A phenylalanine sits near the end of a helix in this target, a bacterial transcriptional regulator of the ArsR family. The site around it takes in a short loop, nearby strands and a helical stretch bearing both charged and hydrophobic side chains.

Target sequence: MHIENCCKGLDDKTLKEIKEKMPKEEALYLLSDFFKVFGDSTRIKLIYALFNGEMCVGTIANLLDMSQSSVSHQLRILRNNRLVKTRKEGKLVYYSLDDKHVEAIYQMGLDHIMEKEVK

The binder is an antibody Fv, starting from: VH: QVQLQQSGPRLVRPSQTLSLTCAISGDSITSKYVSWSWIRQSPSRGLEWLGRTILYYYGSNDYAVSVKSRITVNPDTSRNQFTLQLNSVTPEDTALYYCARGKYEFLLRGVYFDYWGQGTLVTVSS VL: QSALTQPASVSGSPGQSITISCTGTSSNKHIKIFYSWYQQHPDKAPKVLLYEDTERPSGVSSRFSGSKSGNTASLTISGLQAEDQADYHCSSSRFNQPPVFGGGTKLTVL

Predicted complex (target, then binder):
Amino acid sequence: MHIENCCKGLDDKTLKEIKEKMPKEEALYLLSDFFKVFGDSTRIKLIYALFNGEMCVGTIANLLDMSQSSVSHQLRILRNNRLVKTRKEGKLVYYSLDDKHVEAIYQMGLDHIMEKEVK
Amino acid sequence: QVQLQQSGPRLVRPSQTLSLTCAISGDSITSKYVSWSWIRQSPSRGLEWLGRTILYYYGSNDYAVSVKSRITVNPDTSRNQFTLQLNSVTPEDTALYYCARGKYEFLLRGVYFDYWGQGTLVTVSS
Amino acid sequence: QSALTQPASVSGSPGQSITISCTGTSSNKHIKIFYSWYQQHPDKAPKVLLYEDTERPSGVSSRFSGSKSGNTASLTISGLQAEDQADYHCSSSRFNQPPVFGGGTKLTVL
């Protein structure tokens, strides 16, 4: 009887090709860290606010009923991970979503959890 | 080919309820990244968005402030259609009524209307 | 309250280019707003020409183009044809707000 078990489904050549095409470990680590940034409810609310456009710290703090220091801390984390960008106007710093990829990732996640199960 | 077919009475007396139906073919009322709207048109106000329903995710209907107290948009998934009910109508509600599919690139961006029903001219008079 | 102002009418000759404007009554430069444009022939439903300011749906002629500057969106029709004679409506939309329509513009092809 030829074996059929869950531990054998791809030949060695195919497995080698898969391993060779895997992103380098540094890239996978960065990707993991990137997704961890979304794993915080405060940062998720902050990203949501920025779908409206650009905002300074004071506006975000007022909107989300948070201290300005807490908002600034969260914005620094988002900026360091390239989820938001800044524009300076005089002494004011405006934050906005970095690009369409950030919007798409957030939307896809929200779409997944808000999707109604349909028969 | 997506098509929206409207039906309903064309004459309604003041204080009664205006009720229109929009039947969808070529698409599902539960399709992703779309919403289902009612829009009316009159010479004095032009095009006026009234309200919408979205079914593919957990969310609520949304209605224009001007009619919010009088309007309901009801989906019917078993018949693949949605209805407009506008209560307590006055002659100011006389207009050409359209149903329309709202399309989104992402729900968190804006909407545009890519398919429209044929229109129903509703007259409110005694 | 956020009415969109369009000219009541515009005209042009075949082969010319014309531009129709759509101006918001107030605009916060920090708010992201998206514009769409619709063509409506007599006794017909509107047909979308542009969305997100400049994007054309499949099947819409490249003679229709859009732009946005400040709180004003513009529709340009190049190589004007007799069939372009119609009403043109702009609409603005933004995150989590109802869309708003302009008053419409009647285009006459001379």

Heavy-chain residues carry the prefix H: and light-chain residues L:, while unprefixed residues belong to the target. Numbering runs sequentially along each chain and follows no antibody scheme. All structures and binding effects here are computed estimates that experiments would have to confirm. Each trial edits the best design so far, the incumbent, and is compared with it.

Problem: True or false: would H:p.Tyr57Leu/H:p.Leu108Ile boost affinity for the target?

Solution: False; predicted affinity stays about level, and the starting design remains the incumbent. In CDR-H2, H:Leu57 loses the tyrosine's contact with Met114. In CDR-H3, H:Leu108 lies against Phe51, Tyr106, Gln107 and Leu110, with a backbone hydrogen bond to Gln107, whereas isoleucine meets only Phe51 and Glu103. The contacts do not explain why these losses cost so little.

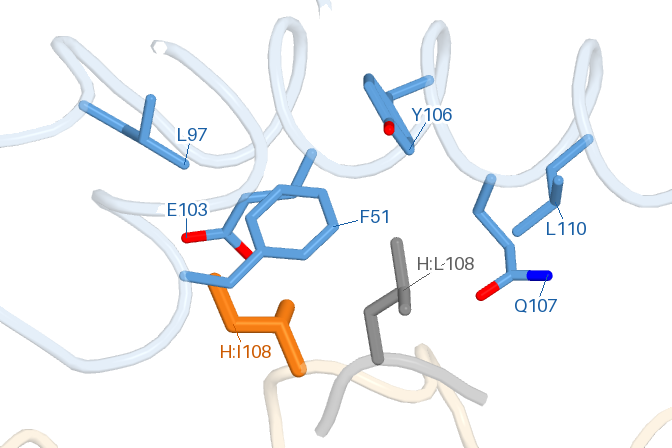
H:p.Leu108Ile near Phe51, Glu103 and Tyr106, with the old side chain gray, the new one orange and target residues blue. Throughout, dashed lines are the polar contacts of just the one model drawn; the text follows the consensus of the predictions, so the two can differ.

Problem: Is L:p.Ile31Leu/L:p.Lys32Arg something I'd regret ordering, binding-wise?

Solution: No, predicted binding improves, and both CDR-L1 edits enter the incumbent. L:Arg32 keeps the lysine's salt bridge to Glu103 and its backbone pairing with Asn52. It adds a hydrogen bond to the Phe51 backbone and settles against Phe51, Asn52 and Gly53. L:Leu31 stays at the fringe, so arginine's broad guanidinium group is the likelier contributor, though the edits are not separated.

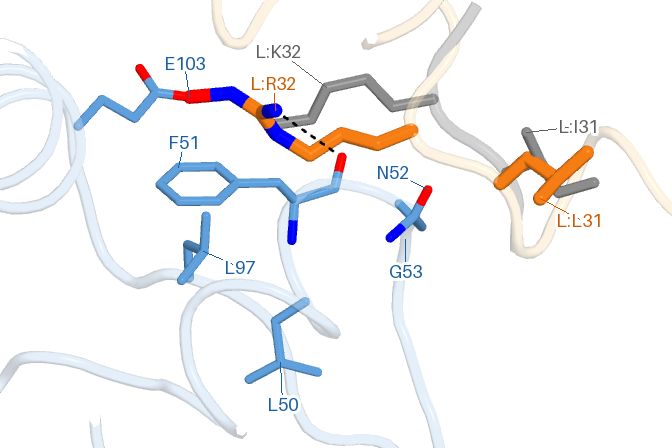
L:p.Ile31Leu/L:p.Lys32Arg beside Phe51, Asn52, Gly53 and Glu103.

Problem: Is the H:p.Tyr57Met/H:p.Arg109Tyr variant worse at binding than the incumbent?

Solution: Yes, it is predicted to be worse. H:Tyr57 rests on Asp111 in the incumbent, while methionine only grazes Met114 and Lys116. In CDR-H3, H:Tyr109 reaches Phe51 but gives up the arginine's salt bridge to Glu103, and neighboring H:Leu108 loses Phe51 and Tyr106. Either edit could be responsible.

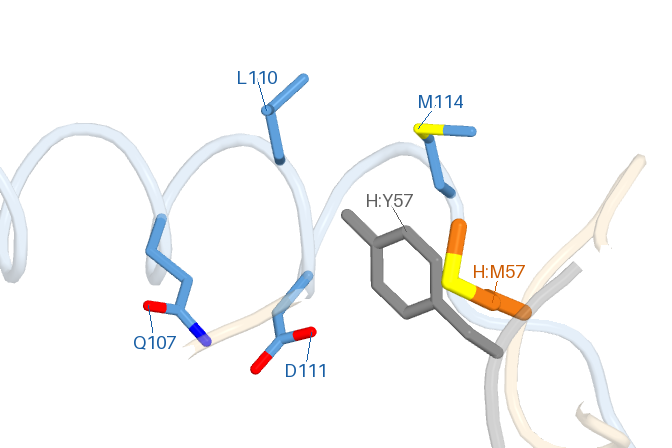
H:p.Tyr57Met with Leu110, Asp111 and Met114.

Problem: Would H:p.Leu108Phe/L:p.Leu31Ile make the binder better?

Solution: Probably, yes; modelled binding improves, and this becomes the incumbent. H:Phe108 touches the same residues as the leucine: Phe51, Tyr106, Gln107 and Leu110. A larger, flat ring may fill this partly aromatic patch more fully. The restored L:Ile31 still only brushes Asn52 and Gly53, although its share cannot be excluded. Elsewhere, H:Lys32 gains a salt bridge to Asp111.

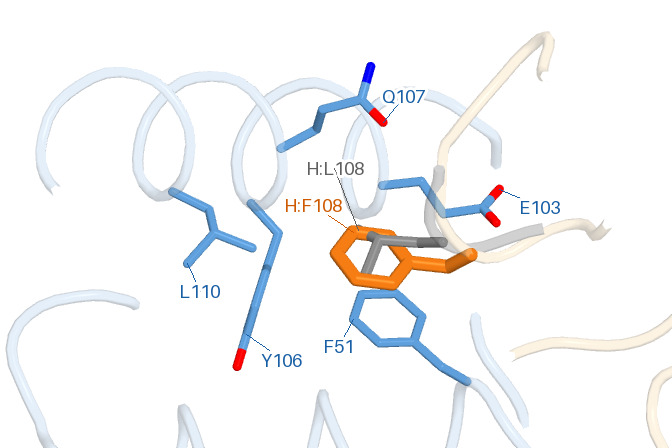
H:p.Leu108Phe among Phe51, Tyr106, Gln107 and Leu110.

Problem: Does L:p.Lys29Asn sacrifice binding strength?

Solution: No, computed strength is about the same. This CDR-L1 lysine forms a salt bridge with Glu89, whereas asparagine merely skims Glu54. The bridge seems to be worth little, as is common when water competes for surface charges. With no gain on offer, the incumbent keeps L:Lys29.

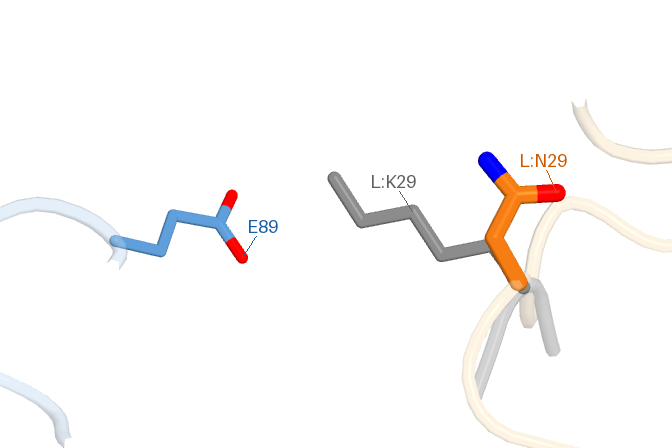
L:p.Lys29Asn shown with Glu89.

Problem: How does H:p.Leu107Ile alter the interaction between binder and target?

Solution: The predicted interaction is enhanced, and the edit joins the incumbent. Both versions of this CDR-H3 residue lean on Gln107 and hydrogen-bond to it through the backbone. The new contact lies elsewhere, between H:Tyr57 and Leu110. Isoleucine branches closer to the backbone and may steady the loop, but its own contacts do not explain the gain.

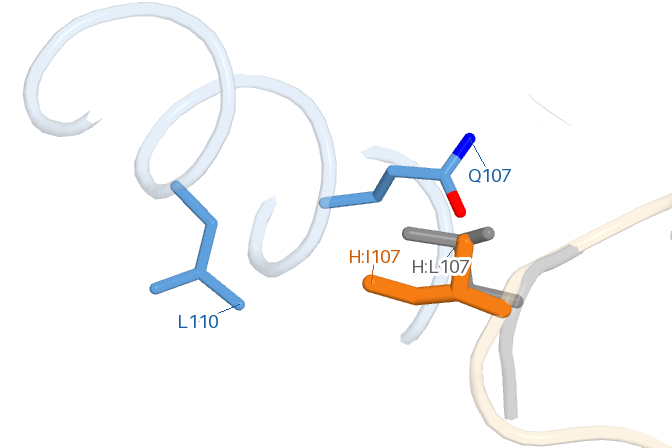
H:p.Leu107Ile next to Gln107 and Leu110.

Problem: True or false: would H:p.Tyr33Ile/L:p.Arg32His raise affinity?

Solution: False; predicted affinity falls sharply. In CDR-H1, H:Tyr33 lies against Gln107 and Asp111 and hydrogen-bonds to the latter, while isoleucine scarcely reaches either. L:His32 keeps the backbone pairing with Asn52 but loses the Glu103 salt bridge and the bond to the Phe51 backbone. Both chains shed polar contacts, so the cost cannot be assigned to one.

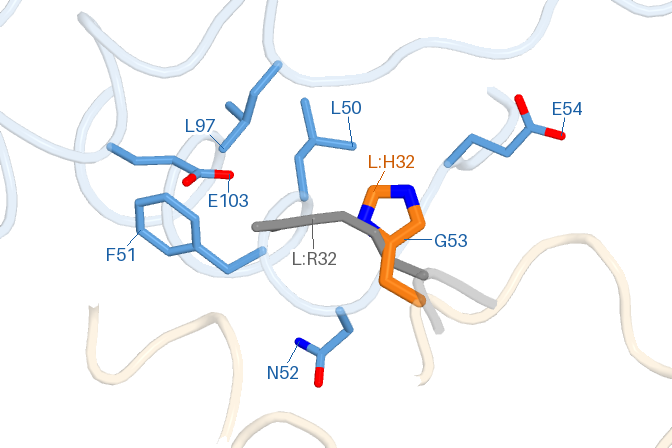
L:p.Arg32His beside Phe51, Asn52, Gly53 and Glu103.

Problem: As far as binding goes, would I regret ordering H:p.Arg109Glu?

Solution: Probably; binding is expected to get worse. H:Arg109 pairs with Glu103, and reversing its charge puts two carboxylates close together. H:Glu109 does form a salt bridge with Lys100, as does L:Glu52, yet the design still slips. This suggests that complementing Glu103 matters more here than complementing Lys100.

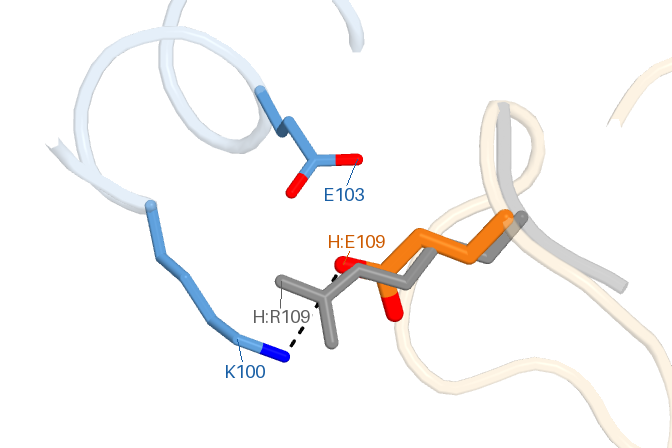
H:p.Arg109Glu with Lys100 and Glu103.

Problem: Does the H:p.Tyr33Arg/L:p.Arg32Lys variant bind less well than the incumbent?

Solution: Yes, far less well in the prediction. H:Arg33 replaces the tyrosine's packing and hydrogen bond at Asp111 with a salt bridge. L:Lys32 still pairs with Glu103 but lacks the bond to the Phe51 backbone, and H:Phe108 loses touch with Leu110. Both new residues find an opposite charge, so charge matching alone appears insufficient.

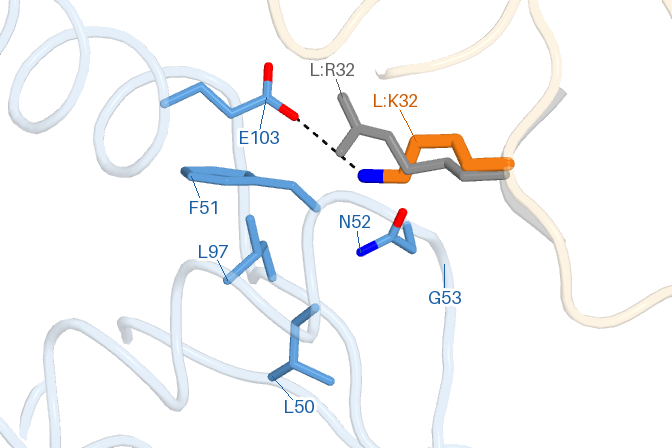
L:p.Arg32Lys near Phe51, Asn52 and Glu103.

Problem: Would H:p.Phe108Tyr/L:p.Ile31Tyr improve the binder?

Solution: Probably not; modelled binding looks worse. H:Tyr108 holds on to Phe51, Tyr106 and Gln107 but loses Glu103 and Leu110. Its hydroxyl may be awkward to fit into a largely hydrophobic patch. L:Tyr31 remains as peripheral as the isoleucine, which points toward the heavy-chain edit without proving it.

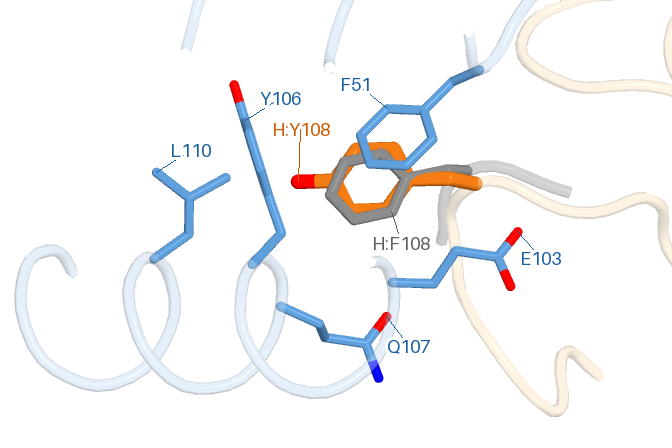
H:p.Phe108Tyr among Phe51, Glu103, Tyr106, Gln107 and Leu110.

Problem: Does H:p.Phe106Trp/H:p.Phe108Tyr give up binding strength?

Solution: Yes, a great deal of predicted strength is lost. In CDR-H3, H:Phe106 spans Lys100, Glu103 and Ala104, whereas the bulkier tryptophan retains only Ala104. H:Tyr108 again lets go of Glu103 and Leu110. A new hydrogen bond from L:Asn96 to Tyr48 does not compensate. Enlarging both rings plausibly spoils the loop's fit against the helix.

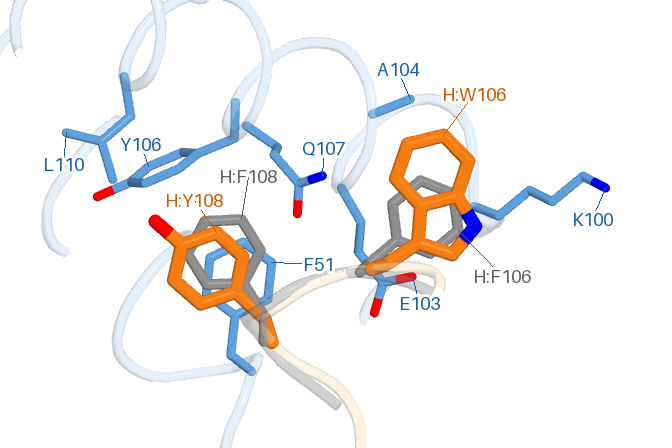
H:p.Phe106Trp/H:p.Phe108Tyr with Phe51, Lys100, Glu103, Ala104 and Leu110.

Problem: What does H:p.Phe108Ile/L:p.Arg32Gln do to the interaction with the target?

Solution: The computed interaction is greatly diminished. H:Ile108 touches Phe51 and Glu103 but no longer reaches Tyr106, Gln107 or Leu110. Neutral L:Gln32 keeps only the backbone pairing with Asn52, losing the bonds to Phe51 and Glu103. H:Ile108 is tolerated in the first trial, but there it replaces leucine and accompanies a different edit.

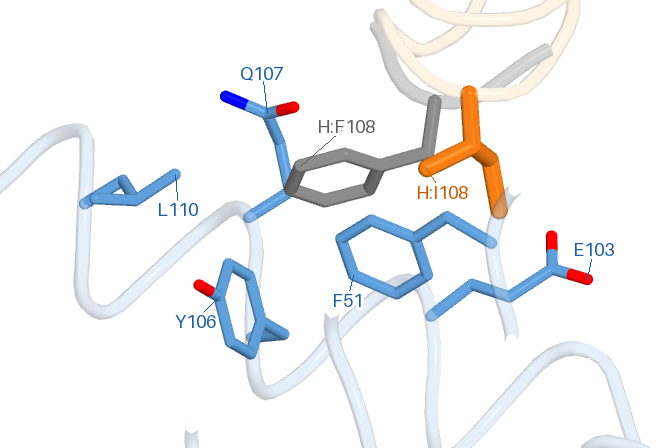
H:p.Phe108Ile shown with Phe51, Glu103, Tyr106 and Leu110.

Problem: True or false: would H:p.Tyr58Leu/L:p.Arg32Ser increase affinity?

Solution: False; expected affinity drops steeply. In CDR-H2, H:Tyr58 has only a glancing contact with Tyr48, and leucine makes no lasting contact. L:Ser32 preserves the backbone pairing with Asn52 but engages neither Glu103 nor the Phe51 backbone. Since H:Tyr58 has so little to lose, removing the arginine is the more likely cause.

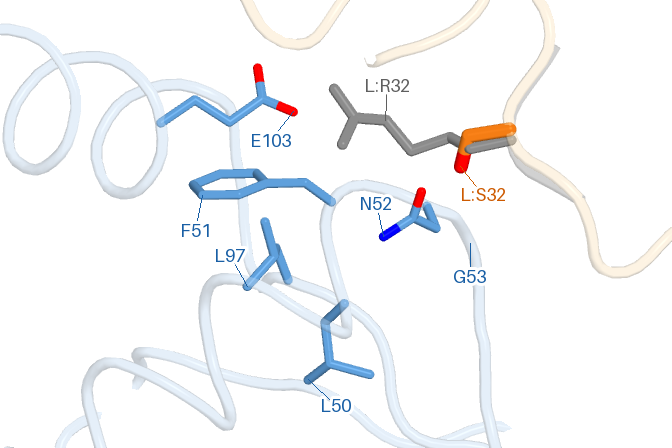
L:p.Arg32Ser beside Phe51, Asn52 and Glu103.

Problem: Is H:p.Phe106His/L:p.Arg32Gln an order I'd regret, in terms of binding?

Solution: Probably; predicted binding gets much worse. The smaller, more polar H:His106 leaves Lys100, Glu103 and Ala104 and just grazes Gln107. L:Gln32 again retains only its backbone bond to Asn52. Every trial that replaces L:Arg32 fares far worse, which strongly implicates it, although each includes another edit.

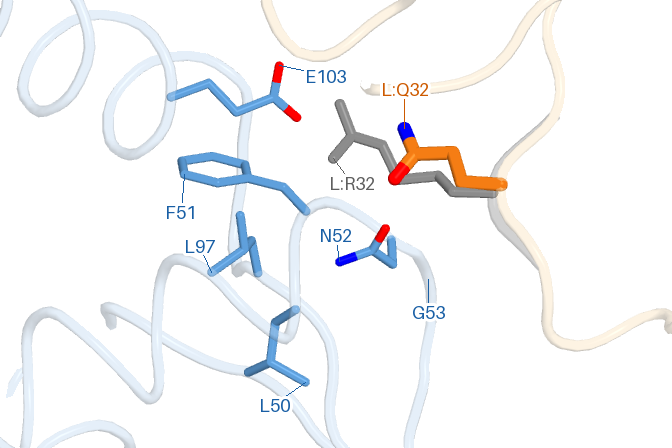
L:p.Arg32Gln near Phe51, Asn52 and Glu103.

Problem: Is the L:p.His30Val variant a poorer binder than the incumbent?

Solution: Yes, it is computed to be poorer. In CDR-L1, L:His30 rests against Glu54 and Tyr94, pairs backbone to backbone with Glu54 and makes a further hydrogen bond to it. Valine keeps the backbone pairing and the packing at Glu54, but loses that further bond and the Tyr94 contact. The ring, its polarity or both seem to matter.

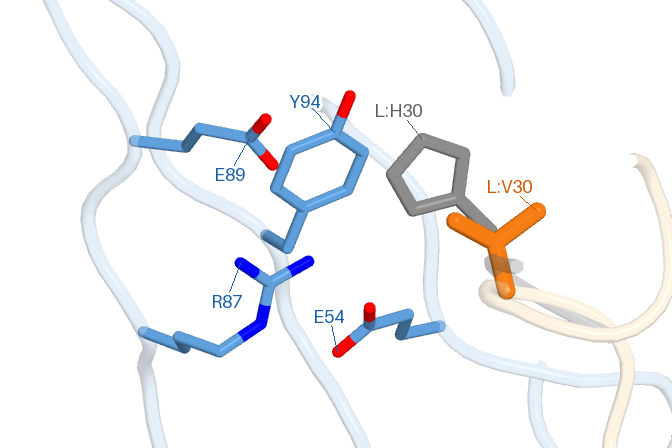
L:p.His30Val with Glu54, Arg87, Glu89 and Tyr94.

Problem: Would H:p.Tyr57Gln/L:p.His30Phe make for a better binder?

Solution: Probably not; predicted binding looks worse. H:Tyr57 lies along Leu110, Asp111 and Met114 and hydrogen-bonds to the side chain and backbone of Asp111, while glutamine finds no stable partner. L:Phe30 keeps the histidine's packing and backbone pairing but, like valine, lacks the further hydrogen bond to Glu54. That fits a role for histidine's polarity, though the heavy-chain losses could also explain the result.

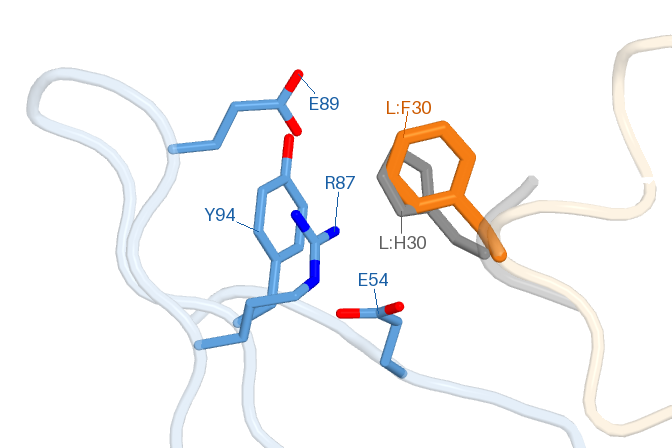
L:p.His30Phe beside Glu54 and Tyr94.

The best design overall is the incumbent from the sixth trial, which differs from the start by H:p.Leu107Ile/H:p.Leu108Phe/L:p.Lys32Arg. It is predicted to bind far better than the start, with moderate confidence in the modelled interface.

Final sequence: VH: QVQLQQSGPRLVRPSQTLSLTCAISGDSITSKYVSWSWIRQSPSRGLEWLGRTILYYYGSNDYAVSVKSRITVNPDTSRNQFTLQLNSVTPEDTALYYCARGKYEFIFRGVYFDYWGQGTLVTVSS VL: QSALTQPASVSGSPGQSITISCTGTSSNKHIRIFYSWYQQHPDKAPKVLLYEDTERPSGVSSRFSGSKSGNTASLTISGLQAEDQADYHCSSSRFNQPPVFGGGTKLTVL

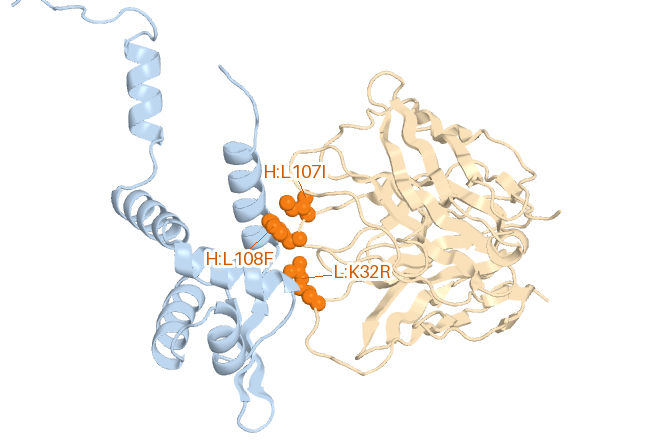
The whole final complex, with the target pale blue, the binder pale orange and the side chains that differ from the start as orange spheres.

Against this target, the predictions favor a binder centered on Phe51 and Glu103. They prefer arginine at L:32, where it can bond to the Phe51 backbone while pairing with Glu103, and phenylalanine at H:108, where it covers the patch formed by Phe51, Tyr106, Gln107 and Leu110. Both preferences are inferred from combined edits. Single edits support isoleucine over leucine at H:107, a positive arginine facing Glu103 at H:109, and histidine's polar ring against Glu54 and Tyr94 at L:30.

Less directly, the predictions favor keeping phenylalanine at H:106 against the helix, and tyrosines at H:33 and H:57 to hydrogen-bond with Asp111, although an early variant tolerates leucine at H:57. The salt bridge from L:Lys29 appears dispensable, and L:31 hardly engages the target. The changes to avoid, by these estimates, are a negative charge at H:109, a hydroxyl or a smaller side chain at H:108, a bulkier or more polar ring at H:106, and above all the loss of arginine at L:32.